# Side-chain replacements in a minibinder against TsaE

The target was the tRNA threonylcarbamoyladenosine biosynthesis protein TsaE from a Myxococcales bacterium.

Target sequence: MQIDLPDLAATHALGAELAAAVSTGTVIGLDGDLGAGKTELVRGFVRFLSAEAGAEVASPTFALVHEYDCQPRVRHADLYRVEVAEELEAIGADDLFDPRDGVSLIEWSQRFESLLPVDAWRVWIHREGDRRWAEVTKPASQTGHSVR

Starting minibinder, 93 residues: NPKEKIKEIKEIADNAKAFFRKLLRNGADEETLKEADEFLDRLEAAIREALREANEDEEDEEDREKLEDYLEYVEILRALYELLVERLKKREQ

Predicted structure:
Amino acid sequence: MQIDLPDLAATHALGAELAAAVSTGTVIGLDGDLGAGKTELVRGFVRFLSAEAGAEVASPTFALVHEYDCQPRVRHADLYRVEVAEELEAIGADDLFDPRDGVSLIEWSQRFESLLPVDAWRVWIHREGDRRWAEVTKPASQTGHSVR
Amino acid sequence: NPKEKIKEIKEIADNAKAFFRKLLRNGADEETLKEADEFLDRLEAAIREALREANEDEEDEEDREKLEDYLEYVEILRALYELLVERLKKREQ
Repeated sequence: MQIDLPDLAATHALGAELAAAVSTGTVIGLDGDLGAGKTELVRGFVRFLSAEAGAEVASPTFALVHEYDCQPRVRHADLYRVEVAEELEAIGADDLFDPRDGVSLIEWSQRFESLLPVDAWRVWIHREGDRRWAEVTKPASQTGHSVR
Repeated sequence: NPKEKIKEIKEIADNAKAFFRKLLRNGADEETLKEADEFLDRLEAAIREALREANEDEEDEEDREKLEDYLEYVEILRALYELLVERLKKREQ
């Protein structure tokens, strides 16, 4: 599904829509160039879940993973600086790719695509001149009724 | 009383969040989007009234900051509302 992102509000709205749609245990891969809006999408996501927690959203580049105390709990990772899979194990990557009672939002997820669960949501933010849009790939519904 | 208003705002915001989750799950239509708009108008009005009162009392700095967080929250919900309105317009074409 392709979604136009004409301004920052649209990027925040996409984040909020994803937050409303997903269930616990979900992994969302966020990809696109630097400055595409991945962290702003996370801000919209977290703000939808909690007005207070959304104020704390920032890129986790140096810390690798931020956790936001909202319902469900959100783990926010940026894999841009990760060079080998062993680095992910050191930071508890098992929890990142299998969040159980939470949700994981993973920036630069394509760098370690084989670690993403098969049912991960995939979001790619594209930019061409002044134009910006997202491609959203939902996992196929086996039941036809729900995101759990 | 700012604390009582903040409690009311939180309850309205929780109801709005639940409403948007249900709206997305079941599909948006004109009537449910009108209800969403009414929730957002009520929530924004309550926040702005509480913020006006907090601005008159300098000892309510923590409450003022929380109310400003809720204004940004309303902005997120309105952006989501506009996205859903635009989708409905495309489906009717």

The site consisted mainly of two helical stretches of the target. One, from Ala9 to Ala21, was rich in alanine and included His12 and Glu17; the other presented Arg47, Phe48, Leu49 and Ala51. The binder met them with helices 1 and 3. All structures and outcomes here came from computation, and none was measured experimentally. Each mutant was made from the best design so far, the incumbent, and compared with it.

## Helix 1 and the area around target Arg47

The first mutant was L24M/E72K. Binder Leu24 lay against target Glu17 and Ala20, while Glu72 on helix 3 formed a salt bridge with target Arg47. What the pair did to predicted binding was reduce it. Met24 kept the old contacts and added target Ala21, and binder Arg21 gained a hydrogen bond to the backbone of target Val22. Lys72, however, put a positive charge near Arg47. Repulsion may have contributed, though the two effects were not separated.

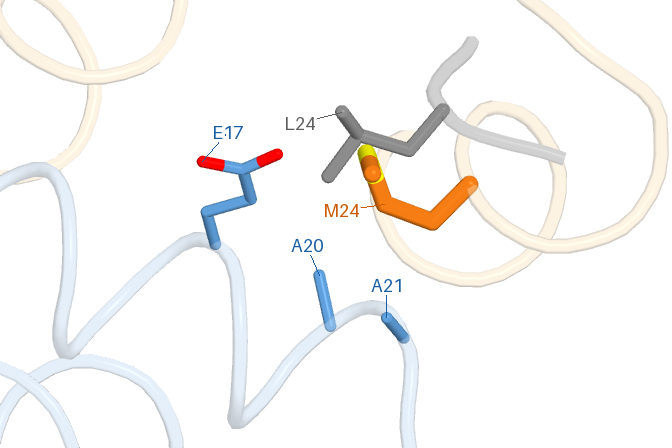
L24M beside target Glu17, Ala20 and Ala21, with the old side chain gray, the new one orange and target residues blue. In every panel, a dashed line is a polar contact in that particular model; the description keeps to bonds found in a majority of the models.

R21W replaced a binder arginine that hydrogen-bonded to the backbone of target Ala19 and touched target Ala20 and Phe48. In simulations of the complex, the mutant was predicted to bind less favorably than the incumbent. Trp21 touched target Ala19, Ala20, Phe48 and Leu49, and binder Arg25 gained a hydrogen bond to the Ala20 backbone. These gains apparently did not make up for the lost bond to Ala19.

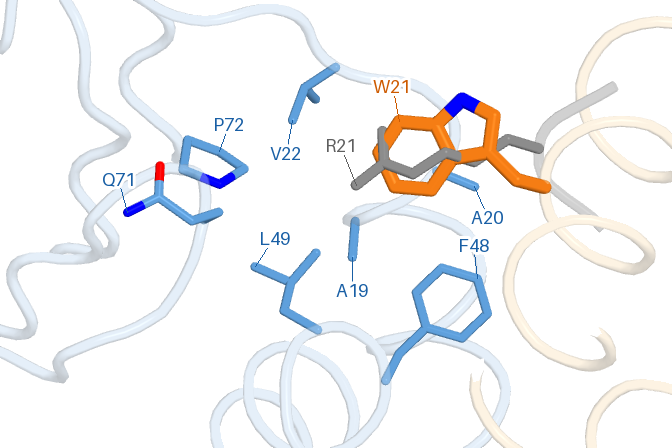
R21W among target Ala19, Ala20, Phe48 and Leu49.

K17Y changed a binder lysine that rested on target Phe48 and hydrogen-bonded to the backbone of target Leu49. It lowered the computed affinity sharply. No reliable bound arrangement emerged, so the cause was uncertain; a rigid ring may have been unable to follow lysine's flexible path to the backbone.

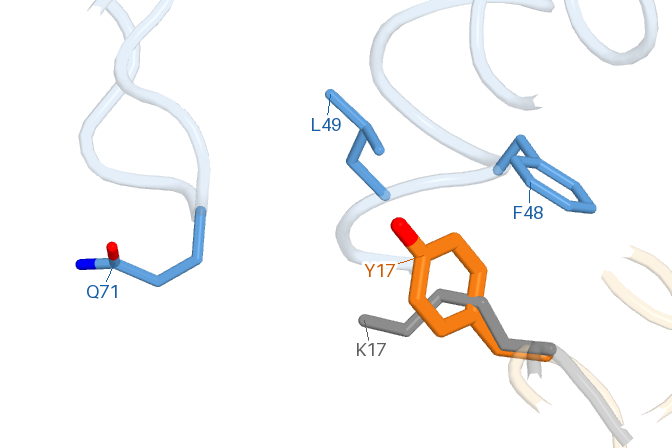
K17Y near target Phe48, Leu49 and Gln71.

## Along helix 3

F39M/D69N altered binder Phe39, on helix 2 and without lasting target contact, and binder Asp69, which made a backbone hydrogen bond with target Arg47. The effect on predicted binding was an improvement, and this mutant became the incumbent. Met39 also made no lasting contact, Asn69 only grazed target Ala51, Glu52 and Ala55, and binder Phe20 lost its contact with target Phe48. The contacts did not explain the gain. Removing a negative charge near Glu52 may have helped, but neither replacement was tested alone.

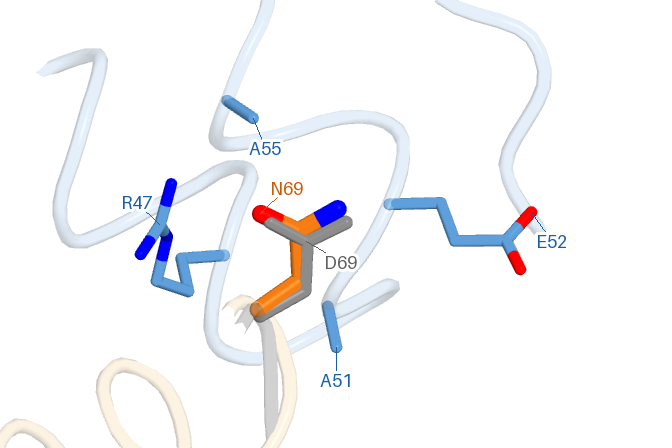
D69N near target Arg47, Ala51, Glu52 and Ala55.

R87W replaced the binder arginine that formed a salt bridge with target Glu17. The mutant was predicted to bind far less favorably than the incumbent and could not be placed on the target with confidence. The charge pair probably helped anchor this end of helix 3, a role a bulky neutral ring would fill poorly.

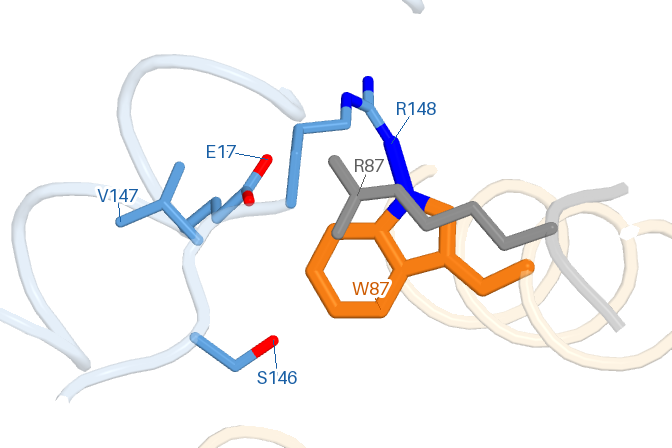
R87W with target Glu17, Ser146, Val147 and Arg148.

I76V shortened a binder side chain that touched target His12 and Arg47. Computed affinity rose, and the replacement was carried forward alongside F39M/D69N. Val76 kept only the Arg47 contact, while binder Phe20 returned to target Phe48. A smaller branched residue may have let the helices settle together more comfortably.

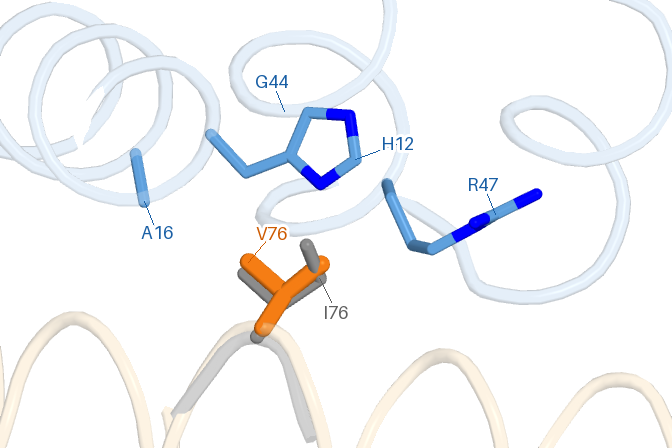
I76V facing target His12, Ala16, Gly44 and Arg47.

A79I/L80F enlarged binder Ala79, which sat against target Ala9 and Ala13, and binder Leu80, then touching target Glu17 and Phe48. What this did to predicted binding was reduce it greatly. Ile79 kept the same partners, Phe80 added target Ala16 and Ala20, and binder Leu24 picked up target Ala20 and Ala21. The added contacts did not account for the loss; extra bulk at either position may have spoiled the close fit to the alanine-rich helix.

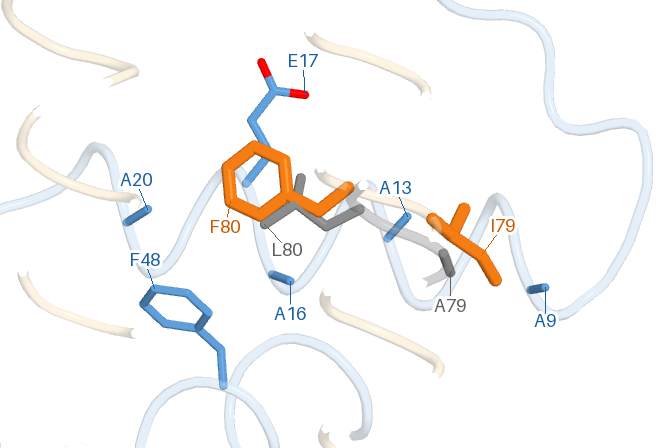
A79I/L80F against target Ala9, Ala13, Ala16, Glu17, Ala20 and Phe48.

A79R changed only the binder alanine facing target Ala9 and Ala13. In simulations, this mutant was predicted to bind much less favorably than the incumbent, with no trustworthy docked structure. A long, charged side chain probably had too little room against those small nonpolar residues.

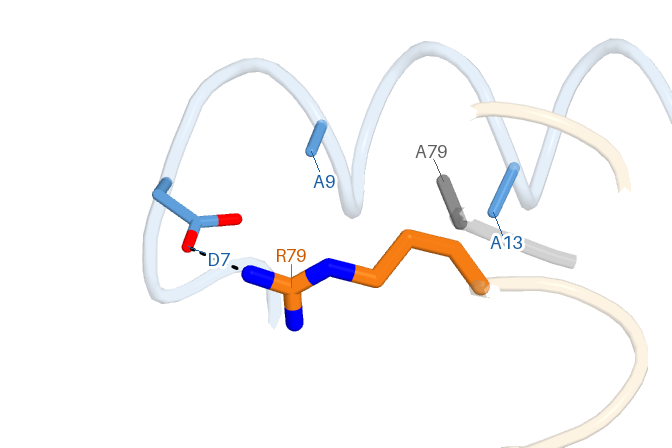
A79R near target Asp7, Ala9 and Ala13.

Y73Q replaced a binder tyrosine lying across target Arg47, Phe48 and Ala51. In silico, the expected affinity increased, and Y73Q joined the incumbent. Gln73 still touched Arg47 and Ala51 and now hydrogen-bonded to the backbones of Arg47 and Phe48. Binder Leu24, Asn69 and Val76 gained packing with target Ala20, Ala51 and Gly44, respectively. The amide likely satisfied backbone groups that the ring had merely covered.

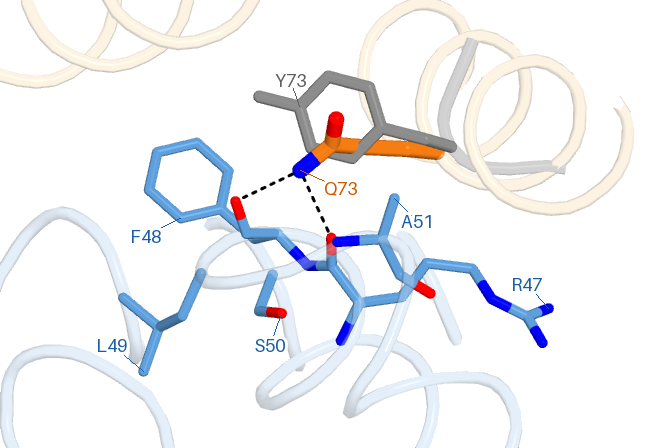
Y73Q beside the target stretch from Arg47 to Ala51.

Y70L exchanged another binder tyrosine, this one resting on target Ala51. It did essentially nothing to predicted binding and was not kept. Leu70 touched the same alanine, suggesting that the contact did not need an aromatic ring.

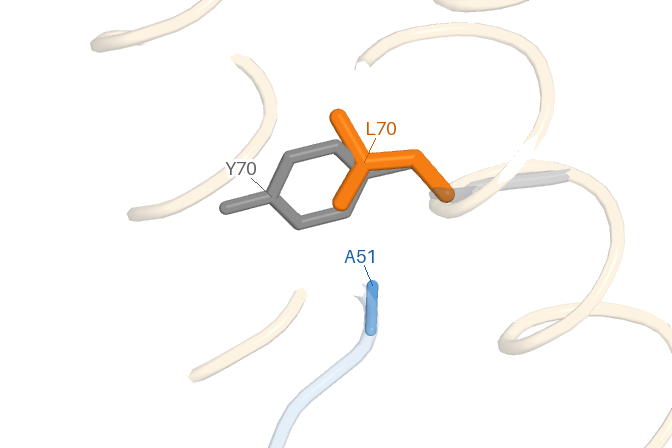
Y70L next to target Ala51.

V76Y/L80V changed binder Val76, against target Gly44 and Arg47, and binder Leu80, now against target Ala16, Glu17 and Phe48. Modelled binding was far less favorable than the incumbent's, and the binder's position was uncertain. Tyrosine may have crowded the interface, or valine may have left a gap; the pair could not distinguish these possibilities.

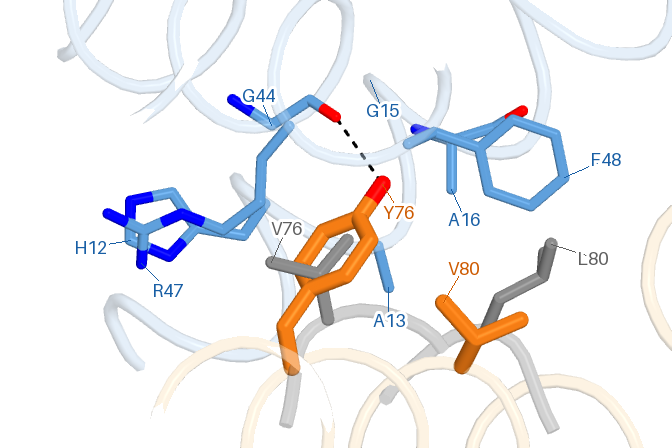
V76Y/L80V with target His12, Ala16, Gly44, Arg47 and Phe48.

## Binder glutamates in and outside the interface

E11R reversed the charge of a helix 1 residue with no persistent target contact. Computed affinity was about the same, and the incumbent stayed. Arg11 did not engage the target either, which probably explained the indifference.

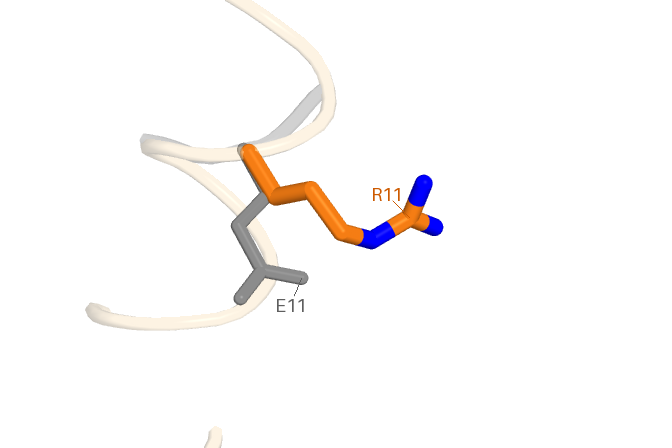
E11R on the binder, with no target residue close enough to draw.

E72A trimmed the binder glutamate that packed and formed a salt bridge with target Arg47. The effect on predicted binding was negligible, and Glu72 was retained. Ala72 still touched Arg47. The salt bridge thus appeared dispensable, making its loss alone an unlikely explanation for L24M/E72K, although that mutant had an earlier parent.

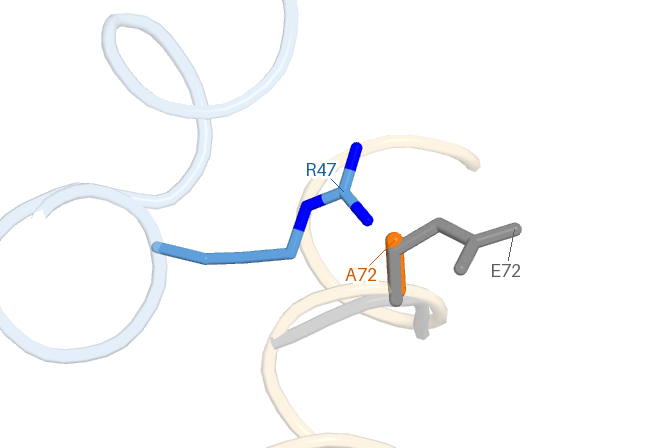
E72A beside target Arg47.

E59G altered a binder loop residue that lacked stable contact with the target. In simulations, the mutant was predicted to bind about as favorably as the incumbent, and it was not adopted. Gly59 likewise stayed clear of the target, so the side chain here seemed to matter little.

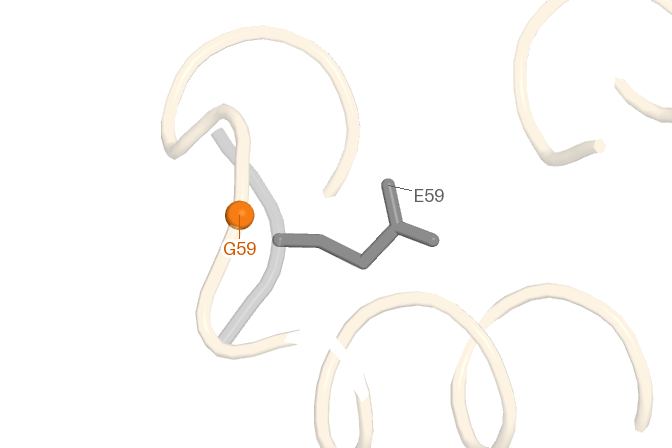
E59G on the binder, with no target residue within drawing range.

## The center of the interface

E72K/L80I changed binder Glu72, paired with target Arg47, and binder Leu80, seated on target Ala16, Glu17 and Phe48. In silico, the expected affinity fell steeply. Lys72 touched Arg47 without a salt bridge, and Ile80 no longer reached Glu17. Binder Phe20 and Val76 lost target Phe48 and Gly44, respectively, although binder Arg25 gained a hydrogen bond to the backbone of target Ala20. The positive charge, isoleucine's branching near the backbone, or both may have disturbed the fit.

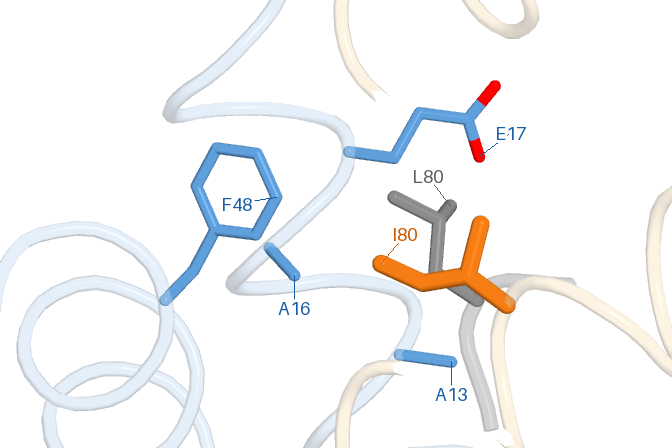
L80I among target Ala13, Ala16, Glu17 and Phe48.

L24N/V76Y replaced binder Leu24, on target Glu17 and Ala20, and binder Val76, on target Gly44 and Arg47. Together they reduced predicted binding. Asn24 touched only target Ala21, while Tyr76 hydrogen-bonded to target His12 and contacted His12, Arg43, Gly44 and Arg47. Tyrosine could therefore be accommodated in the model, but its bulk or the loss of leucine's nonpolar packing may have outweighed the new bond.

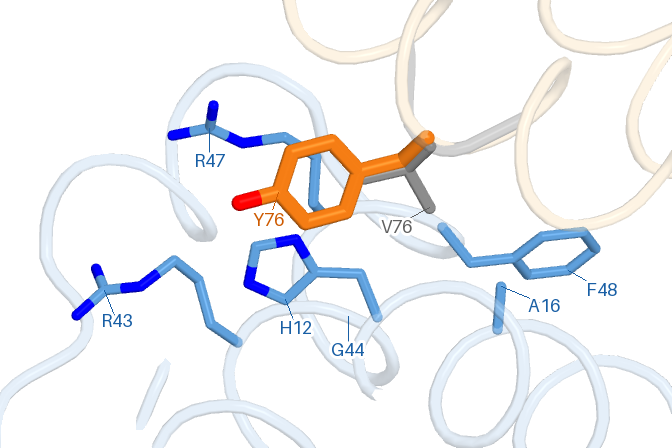
V76Y near target His12, Arg43, Gly44 and Arg47.

Q73G removed the binder side chain that hydrogen-bonded to the backbones of target Arg47 and Phe48 and touched target Ala51. The mutant was predicted to bind less favorably than the incumbent. Gly73 only brushed Arg47. Binder Lys17, Phe20 and Leu24 lost packing with target Leu49, Phe48 and Ala20, respectively, while binder Asn69 gained target Glu52. Since glutamine outperformed both tyrosine and glycine, its benefit probably involved its hydrogen bonds rather than just reduced bulk.

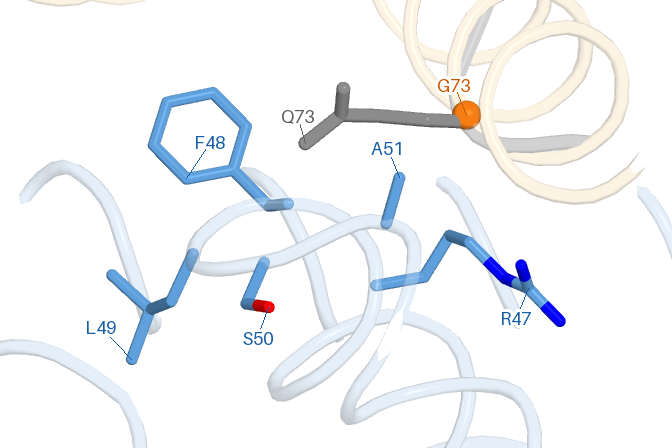
Q73G alongside target Arg47, Phe48, Leu49, Ser50 and Ala51.

## The whole interface

The best design carried F39M/D69N/Y73Q/I76V. It was predicted to bind far more favorably than the starting design, with a confidently modelled interface.

Final sequence: NPKEKIKEIKEIADNAKAFFRKLLRNGADEETLKEADEMLDRLEAAIREALREANEDEEDEEDREKLENYLEQVEVLRALYELLVERLKKREQ

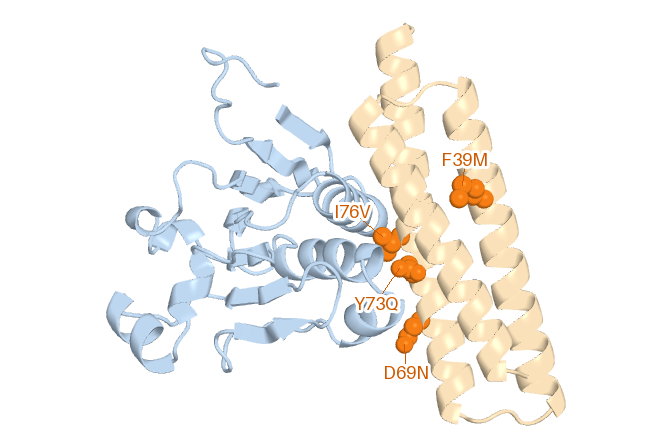
The final complex, with the target pale blue, the binder pale orange and side chains that differ from the start as orange spheres.

The predictions favored a binder with snug nonpolar packing and flexible polar side chains that reached the target backbone. Binder Lys17, Arg21 and Gln73 supplied those hydrogen bonds, and an aromatic residue did worse at each position. Binder Phe20, Leu77 and Leu80 gathered around target Phe48, while binder Leu24, Ala79 and Leu83 covered the alanine-rich helix; positions 20, 77 and 83 were never varied. Small side chains were preferred at binder positions 76 (valine) and 79 (alanine). Leucine at 24 and 80 was also favored, as was Asn69 with Met39, though this evidence came only from paired replacements.

Of the salt bridges, that from binder Arg87 to target Glu17 appeared worth preserving, whereas binder Glu72 could give way to alanine. Binder positions 11, 59 and 70 also tolerated the replacements tried. The predictions argued against added bulk facing the target's alanines and, more tentatively, against a positive charge beside target Arg47.